Designing a nanobody against an HxsD-like protein

How does a nanobody grip a largely helical surface where acidic side chains lie among aromatic and aliphatic ones? Polar groups buried there need partners to replace the water they lose, and nonpolar groups need a close fit. Our target is an HxsD-like protein from Myxococcota, possibly a single domain of it. Every structure and every change in binding here is a computer's prediction, not a measurement.

Target: MIELRFDPELYSAEAIEGALVLYGDFAELSLDKQVDAYVVRLASRGEHPEQVLADEFANYCLGATIETRPD

Starting nanobody: QVQLVESGGGLVQPGGRLRLSCAASGFSSNVYYTQWYRQSPGTERELVAAITSIPEKTDYGDSVKGRFTISRDNAKTTVYLEMNSLKPEDTATYYCSAIYSASQYWGRGTQVTVSS

A model of the two together, with the target as the first chain:
């Protein structure tokens, strides 16, 4: 199980929530919205290495955040 | 050092096709999120297509759905944009972008011109 922490100033909750849907078939996922962080816990369902899924999840979250910003 | 190089742009008639390539180097893994953007002078940059690596998932801008296809070849660390049924409105500079290790990287762009 891997814990990812996302800065709410840099990442949108909407982008992270979309990533939960996209990766749900590949990992058990939970999101905890704290005051200073979006905390995602990721456990691979076994098809892919857990660190590979975590890296791609984080890449997607950043890319999806950027895609939805005006600038 | 990370580098993205676009190629495959050019001049084509309406209804024609082109294949753009985005060759990536300097990444320590094949785990990266790739986007194609385009921009014409005097307009805002527009997301055209995006692809993840694992799982492989594609997404497209509404104006190109059904005409453009994004794909990846992990052995060559290259992402492709197959453009079919090209229209004058597709004329733009096309930019490859990749998200890797919490950073965004850009290529220099390749020009696509669709004109009679």
């Amino acid at each position: 199980m891997i814990e990812l922490r996302f800065d709410p100033e840099l990442y949108s909750a909407e982008a992270i929530e979309g990533a939960l849907v996209l990766y749900g078939d590949f990992a058990e996922l939970s999101l905890d919205k704290q005051v200073d962080a979006y905390v995602v816990r990721l456990a691979s369902r076994g098809e892919h290495p857990e660190q590979v899924l975590a890296d791609e999840f984080a890449n997607y979250c950043l890319g999806a955040t950027i895609e939805t910003r005006p600038d | 050092q990370v580098q993205l190089v676009e190629s495959g742009g050019g001049l084509v008639q309406p209804g024609g096709r082109l294949r753009l390539s985005c060759a990536a180097s300097g990444f320590s893994s094949n785990v990266y999120y790739t986007q194609w953007y385009r921009q014409s002078p005097g307009t805002e940059r527009e997301l055209v297509a995006a692809i993840t690596s694992i799982p492989e998932k594609t997404d497209y801008g509404d104006s190109v759905k059904g005409r453009f296809t994004i794909s990846r070849d992990n052995a060559k660390t290259t992402v492709y944009l197959e453009m079919n049924s090209l229209k004058p409105e597709d004329t733009a500079t096309y930019y490859c972008s990749a998200i890797y290790s919490a950073s965004q990287y850009w290529g220099r762009g390749t020009q696509v011109t669709v004109s009679s």

Numbering runs sequentially along each chain, without an antibody scheme. Edits are always in the binder, and each design is compared with the baseline, the best design so far.

1. Q: In CDR3, Ile99 rests on the target's Asn59, Leu62 and Gly63, Ser101 hydrogen-bonds through its backbone to Asn59, and Ser103 grazes Leu62. Does the variant with p.Ile99Leu, p.Ser101Arg and p.Ser103Gln hold on to the target more tightly? A: Seemingly not; its predicted grip loosens. No reliable pose emerges, so we cannot read the new contacts or single out an edit.

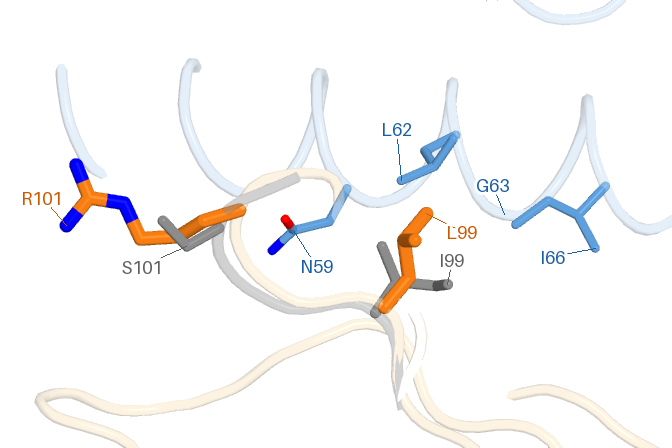
The edits p.Ile99Leu and p.Ser101Arg, laid onto the baseline pose near target Asn59, Leu62 and Gly63, with old side chains gray, new ones orange and target residues blue. Each close-up shows one of several predicted models, with close polar atoms joined by dashes; the text goes by what most predictions agree on, which may be fewer bonds.

2. Q: Tyr33 in CDR1 lies against the target's Asn59, Tyr60, Gly63 and Glu67, and hydrogen-bonds to Glu67. Would p.Tyr33Trp tighten or loosen the grip? A: Loosen it, the model predicts. The pose becomes uncertain. Tryptophan is bulkier and lacks the hydroxyl, so it may spoil both the fit and the bond.

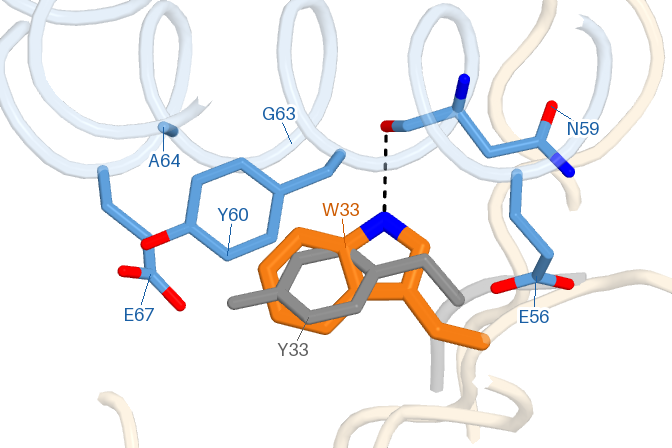
The edit p.Tyr33Trp beside target Asn59, Tyr60, Gly63 and Glu67.

3. Q: Ser101 offers its backbone to the target's Asn59. After p.Ser101Arg alone, does the nanobody bind more or less avidly? A: Apparently neither; predicted binding looks unchanged. Arg101 only brushes Asn59, while binder Tyr32 gains a backbone hydrogen bond to target Glu56. Such shifts may cancel out, and we keep serine.

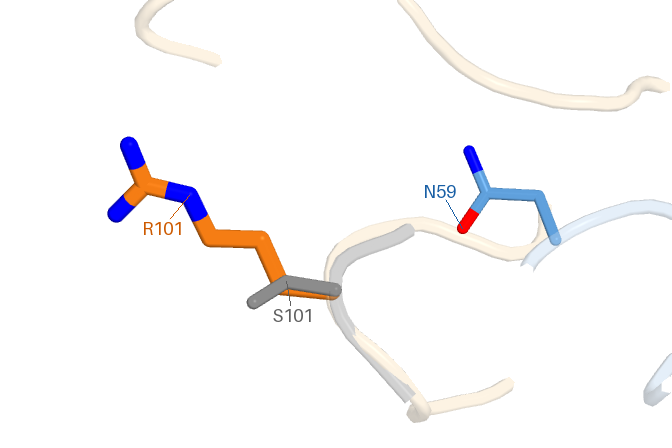
The edit p.Ser101Arg beside target Asn59.

4. Q: Ser103 just reaches the target's Leu62. Evaluate p.Ser103Gln: better binder, worse binder, or equivalent? A: Equivalent, as computed, so the baseline stands. Glutamine also only skims Leu62, suggesting a peripheral position. With two of design 1's edits harmless alone, suspicion falls on p.Ile99Leu or on the combination.

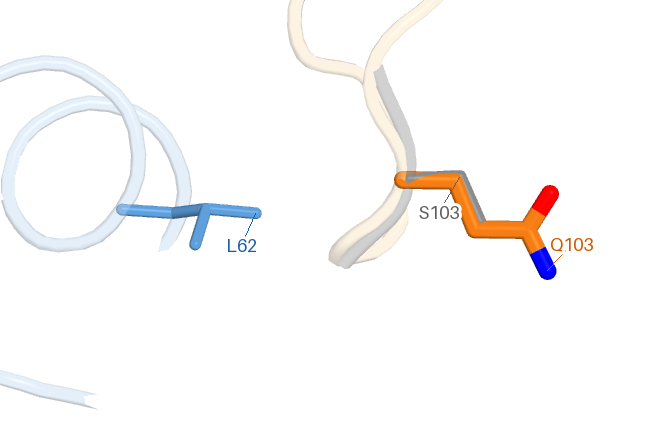
The edit p.Ser103Gln beside target Leu62.

5. Q: Tyr32 grazes the target's Glu56 and Asn59, Tyr33 bonds to Glu67, and Pro55 in CDR2 sits against Tyr23 and Phe26. Could you say whether, after p.Tyr32Asn, p.Tyr33Arg and p.Pro55Leu, the binder attaches better? A: No, it is predicted to attach far less well. There is no dependable pose. Losing two aromatic rings and a loop-stiffening proline could be costly, but we cannot divide the blame.

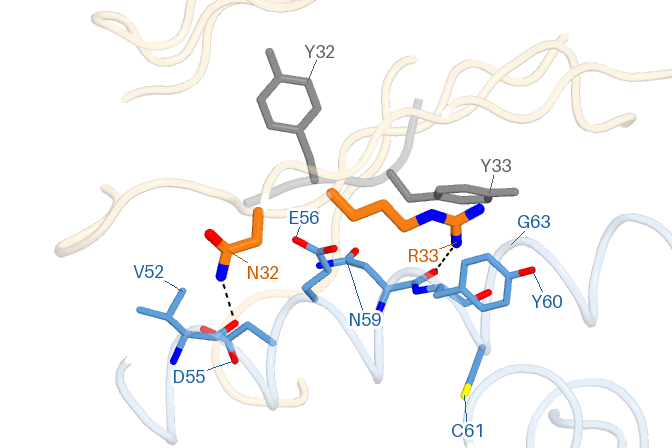
The edits p.Tyr33Arg and p.Tyr32Asn near target Glu56, Asn59 and Tyr60.

6. Q: Ile99 covers the target's Asn59, Leu62 and Gly63. Does the p.Ile99His variant hold on more tightly? A: Seemingly not; its modelled grip loosens sharply. The model cannot place it with confidence. A rigid ring may be too bulky this close to the helix backbone.

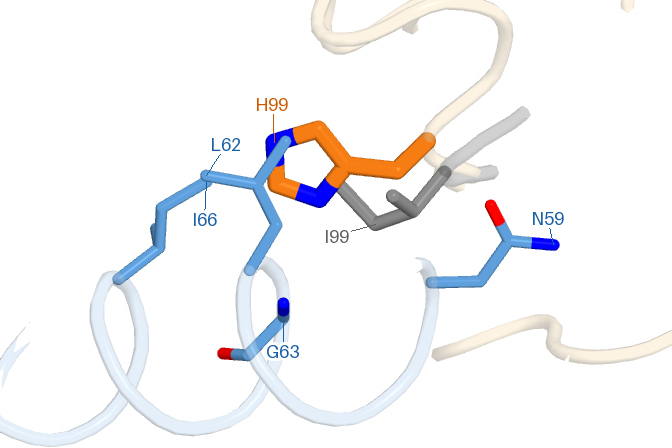
The edit p.Ile99His, laid onto the baseline pose near target Asn59, Leu62 and Gly63.

7. Q: Ala102 in CDR3 lightly touches the target's Tyr11, Asn59 and Leu62. Would p.Ala102Gly tighten or loosen the grip? A: Neither, likely, going by the prediction. Glycine stays in faint contact with Asn59 and Leu62, so the methyl group probably contributes little. Alanine stays.

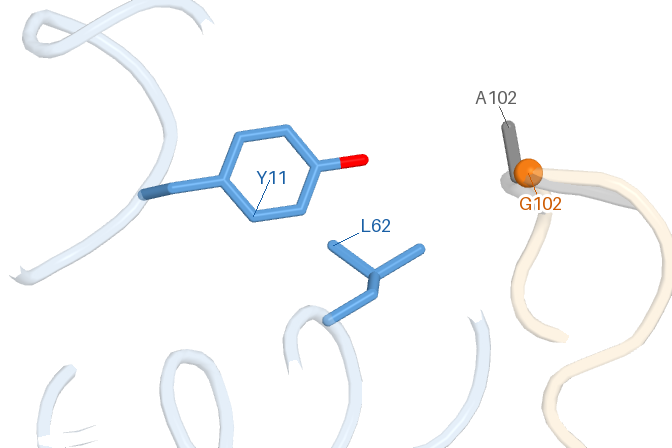
The edit p.Ala102Gly near target Tyr11 and Leu62.

8. Q: Ser53 in CDR2 hydrogen-bonds to the target's Glu56. After p.Ser53Asp, does the nanobody bind more or less avidly? A: Far less avidly, the prediction suggests. No trustworthy pose remains. The likely cause is that a hydrogen-bond donor gives way to a carboxylate, which repels Glu56.

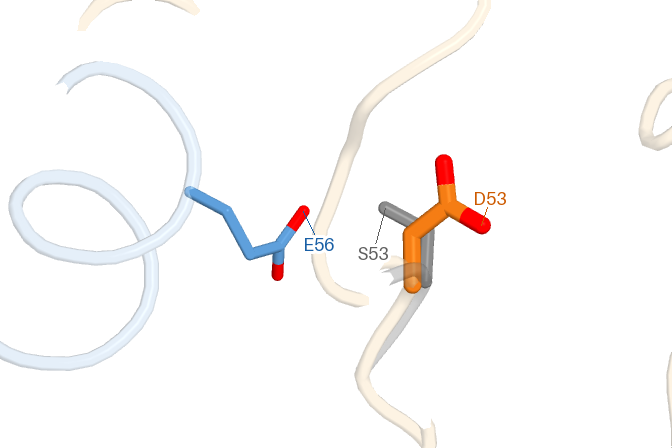
The edit p.Ser53Asp, laid onto the baseline pose beside target Glu56.

9. Q: Recall that Tyr32 and Tyr33 face the target's helix around Asn59, while Pro55 meets Tyr23 and Phe26. Evaluate p.Tyr32Asn, p.Tyr33Arg and p.Pro55Arg: better binder, worse binder, or equivalent? A: A much worse binder, by prediction. The pose is again unresolved. The tyrosine edits shared with design 5 may be responsible, though both designs also lose the proline.

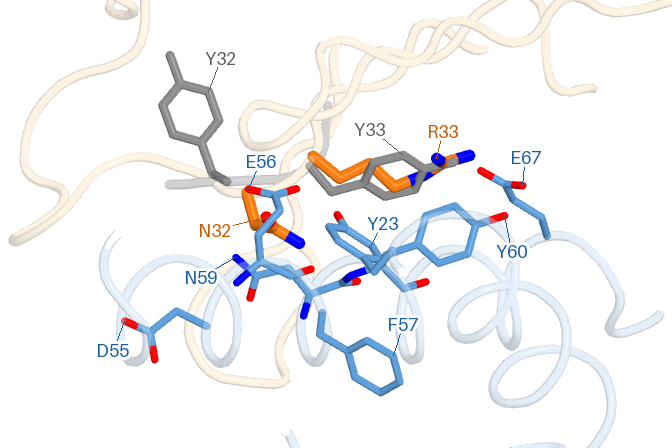
The edits p.Tyr33Arg and p.Tyr32Asn, laid onto the baseline pose near target Glu56, Asn59, Tyr60 and Glu67.

10. Q: Val31 in CDR1 leans on the target's Asp55 and Glu56, its backbone bonded to Asn59; Thr52 rests on Tyr60; Gln104 grazes Ile66. After p.Val31Ser, p.Thr52Phe and p.Gln104Trp, does the binder attach better than before? A: No, it is expected to attach less well. Either new ring might crowd the interface, but without a credible pose the contacts cannot tell us.

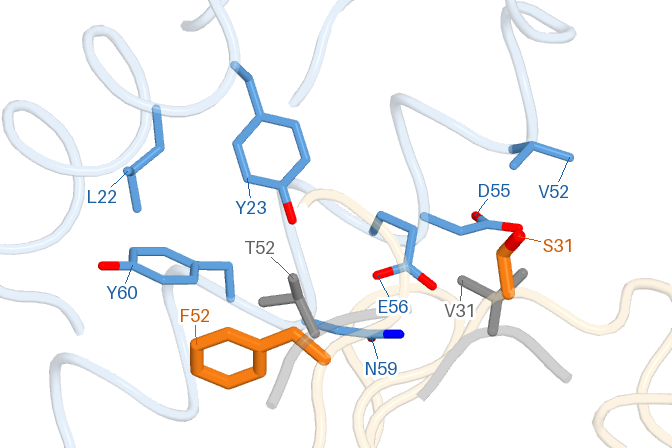
The edits p.Val31Ser and p.Thr52Phe near target Asp55, Glu56 and Tyr60.

11. Q: Val31 presents a nonpolar side chain to the target's Asp55 and Glu56. Does the variant with only p.Val31Ser hold on more tightly? A: Seemingly yes, in the model, and it becomes the baseline. Ser31 hydrogen-bonds to Glu56 and keeps the backbone bond to Asn59. Binder Ile54 also gains packing and a backbone bond with Glu56. A small hydroxyl probably suits this acidic spot, which points to the aromatic edits as design 10's problem.

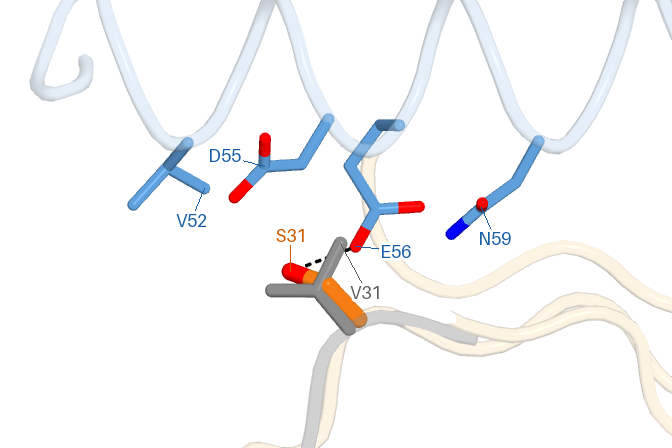
The edit p.Val31Ser beside target Asp55, Glu56 and Asn59.

12. Q: Ser31 now bonds to the target's Glu56 and Asn59. Would p.Ser31Phe tighten or loosen the grip? A: Loosen it, according to the computation. The ring lies on target Val52 and Glu56, but both Ser31's bond to Glu56 and binder Ile54's disappear. Binder Asp59 also nears the like-charged target Glu67. The added packing apparently cannot repay these costs.

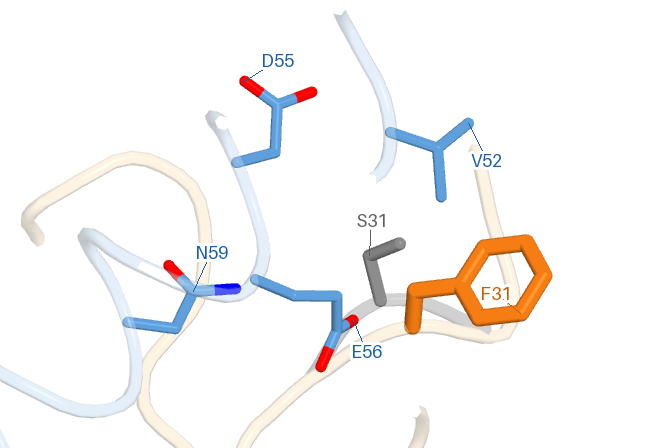
The edit p.Ser31Phe beside target Val52, Glu56 and Asn59.

13. Q: Thr34 has no steady target contact, Lys57 in CDR2 rests on the target's Leu22, and Ala102 brushes Asn59 and Leu62. After p.Thr34Val, p.Lys57Phe and p.Ala102Arg, does the nanobody bind more or less avidly? A: Far more avidly, the model says, and all three edits enter the baseline. Phe57 spreads across target Leu22, Tyr23 and Phe26, a natural setting for a ring. Arg102 hydrogen-bonds to the backbone of target Arg5, lies along Phe6 and Ala58, and bonds through its own backbone to Asn59. Val34 still has no steady partner. The new contacts plausibly explain the gain, but no edit is tested alone.

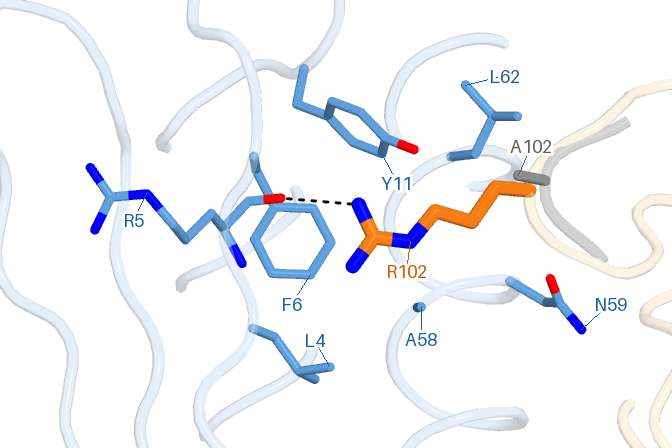
The edit p.Ala102Arg near target Arg5, Phe6, Ala58 and Asn59.

14. Q: Ile99 now sits against the target's Asn59 and Leu62. Evaluate p.Ile99Ser: better binder, worse binder, or equivalent? A: A better binder, as predicted, and our new baseline. Serine keeps both contacts and hydrogen-bonds to the backbone of target Gly63, although binder Gln35 loses its bonds to Gly63 and Glu67. Given the result with histidine, small size probably matters along with polarity.

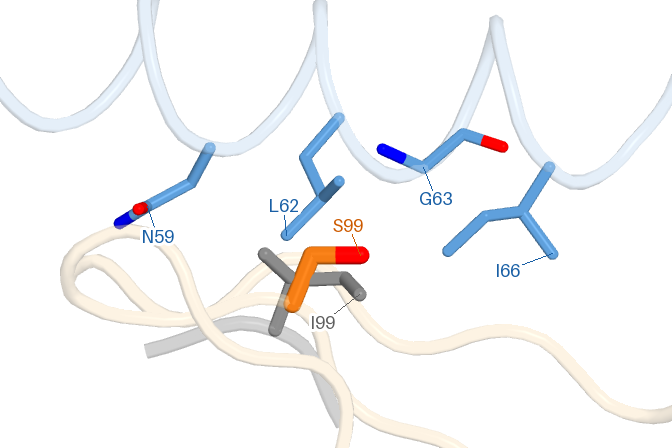
The edit p.Ile99Ser beside target Asn59, Leu62 and Gly63.

15. Q: Thr52 in CDR2 now only skims the target's Tyr23, Glu56 and Tyr60. After p.Thr52Met, does the binder attach better than before? A: No, its predicted attachment is far weaker. No convincing pose is found. Light contact need not mean spare room: methionine, perhaps like phenylalanine in design 10, may be too large.

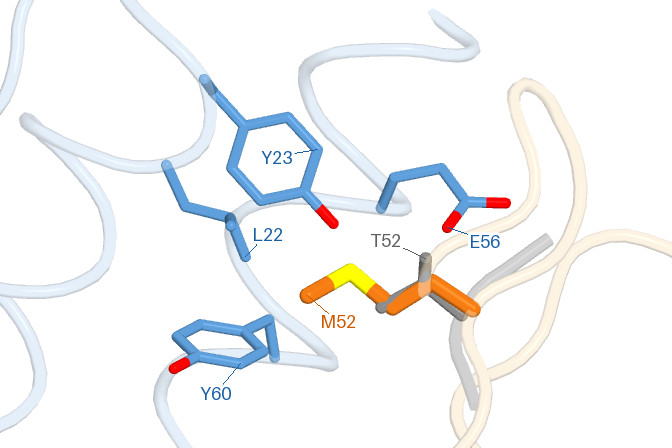
The edit p.Thr52Met, laid onto the baseline pose near target Tyr23, Glu56 and Tyr60.

16. Q: Ser31 bonds to the target's Glu56, Phe57 covers Leu22, Tyr23 and Phe26, and Ser99 bonds to Gly63. Does the variant with p.Ser31Val, p.Phe57Lys and p.Ser99Leu hold on more tightly? A: Seemingly not; its computed grip loosens greatly. Val31 loses the Glu56 bond, Lys57 reaches only Leu22, and Leu99 gives up the Gly63 bond, though its backbone now bonds to Asn59. Each loss may contribute, in unknown shares.

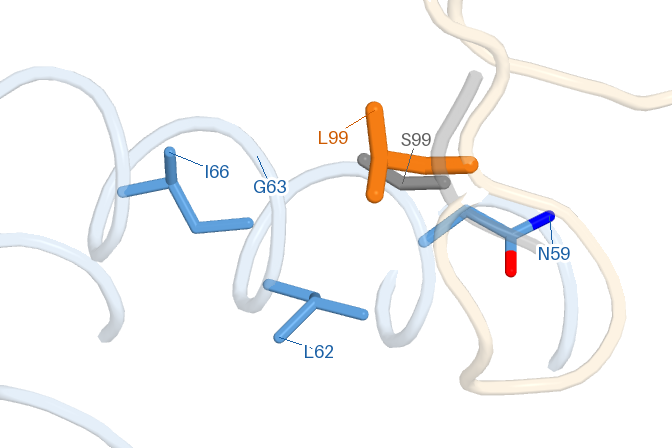
The edit p.Ser99Leu beside target Asn59, Leu62 and Gly63.

Design 14 is the best overall, carrying p.Val31Ser, p.Thr34Val, p.Lys57Phe, p.Ile99Ser and p.Ala102Arg. Its interface is confidently modelled, and it is predicted to bind far better than the start.

Final nanobody: QVQLVESGGGLVQPGGRLRLSCAASGFSSNSYYVQWYRQSPGTERELVAAITSIPEFTDYGDSVKGRFTISRDNAKTTVYLEMNSLKPEDTATYYCSASYSRSQYWGRGTQVTVSS

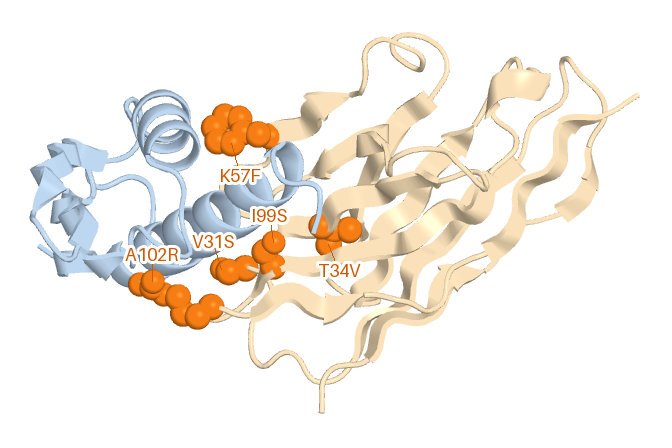
The whole final complex, with the target pale blue, the binder pale orange and side chains that differ from the start as orange spheres.

So what does this target want? Along its helix from Glu56 to Glu67, the predictions favor close hydrogen bonding: serine at binder position 31 for Glu56, serine at 99 for the Gly63 backbone, tyrosine at 33 for Glu67, and binder backbone at 31 and 101 for Asn59. They favor nonpolar cover for the target's Leu22, Tyr23 and Phe26, supplied by binder Pro55 and Phe57, and a long donor such as Arg102 reaching the target's strand at Arg5 and Phe6, although Phe57 and Arg102 arrive together. Binder positions 101 and 103 tolerate the single edits tried. The predictions disfavor an acid at binder position 53, tryptophan at 33, and bulky side chains at 31, 52 and 99.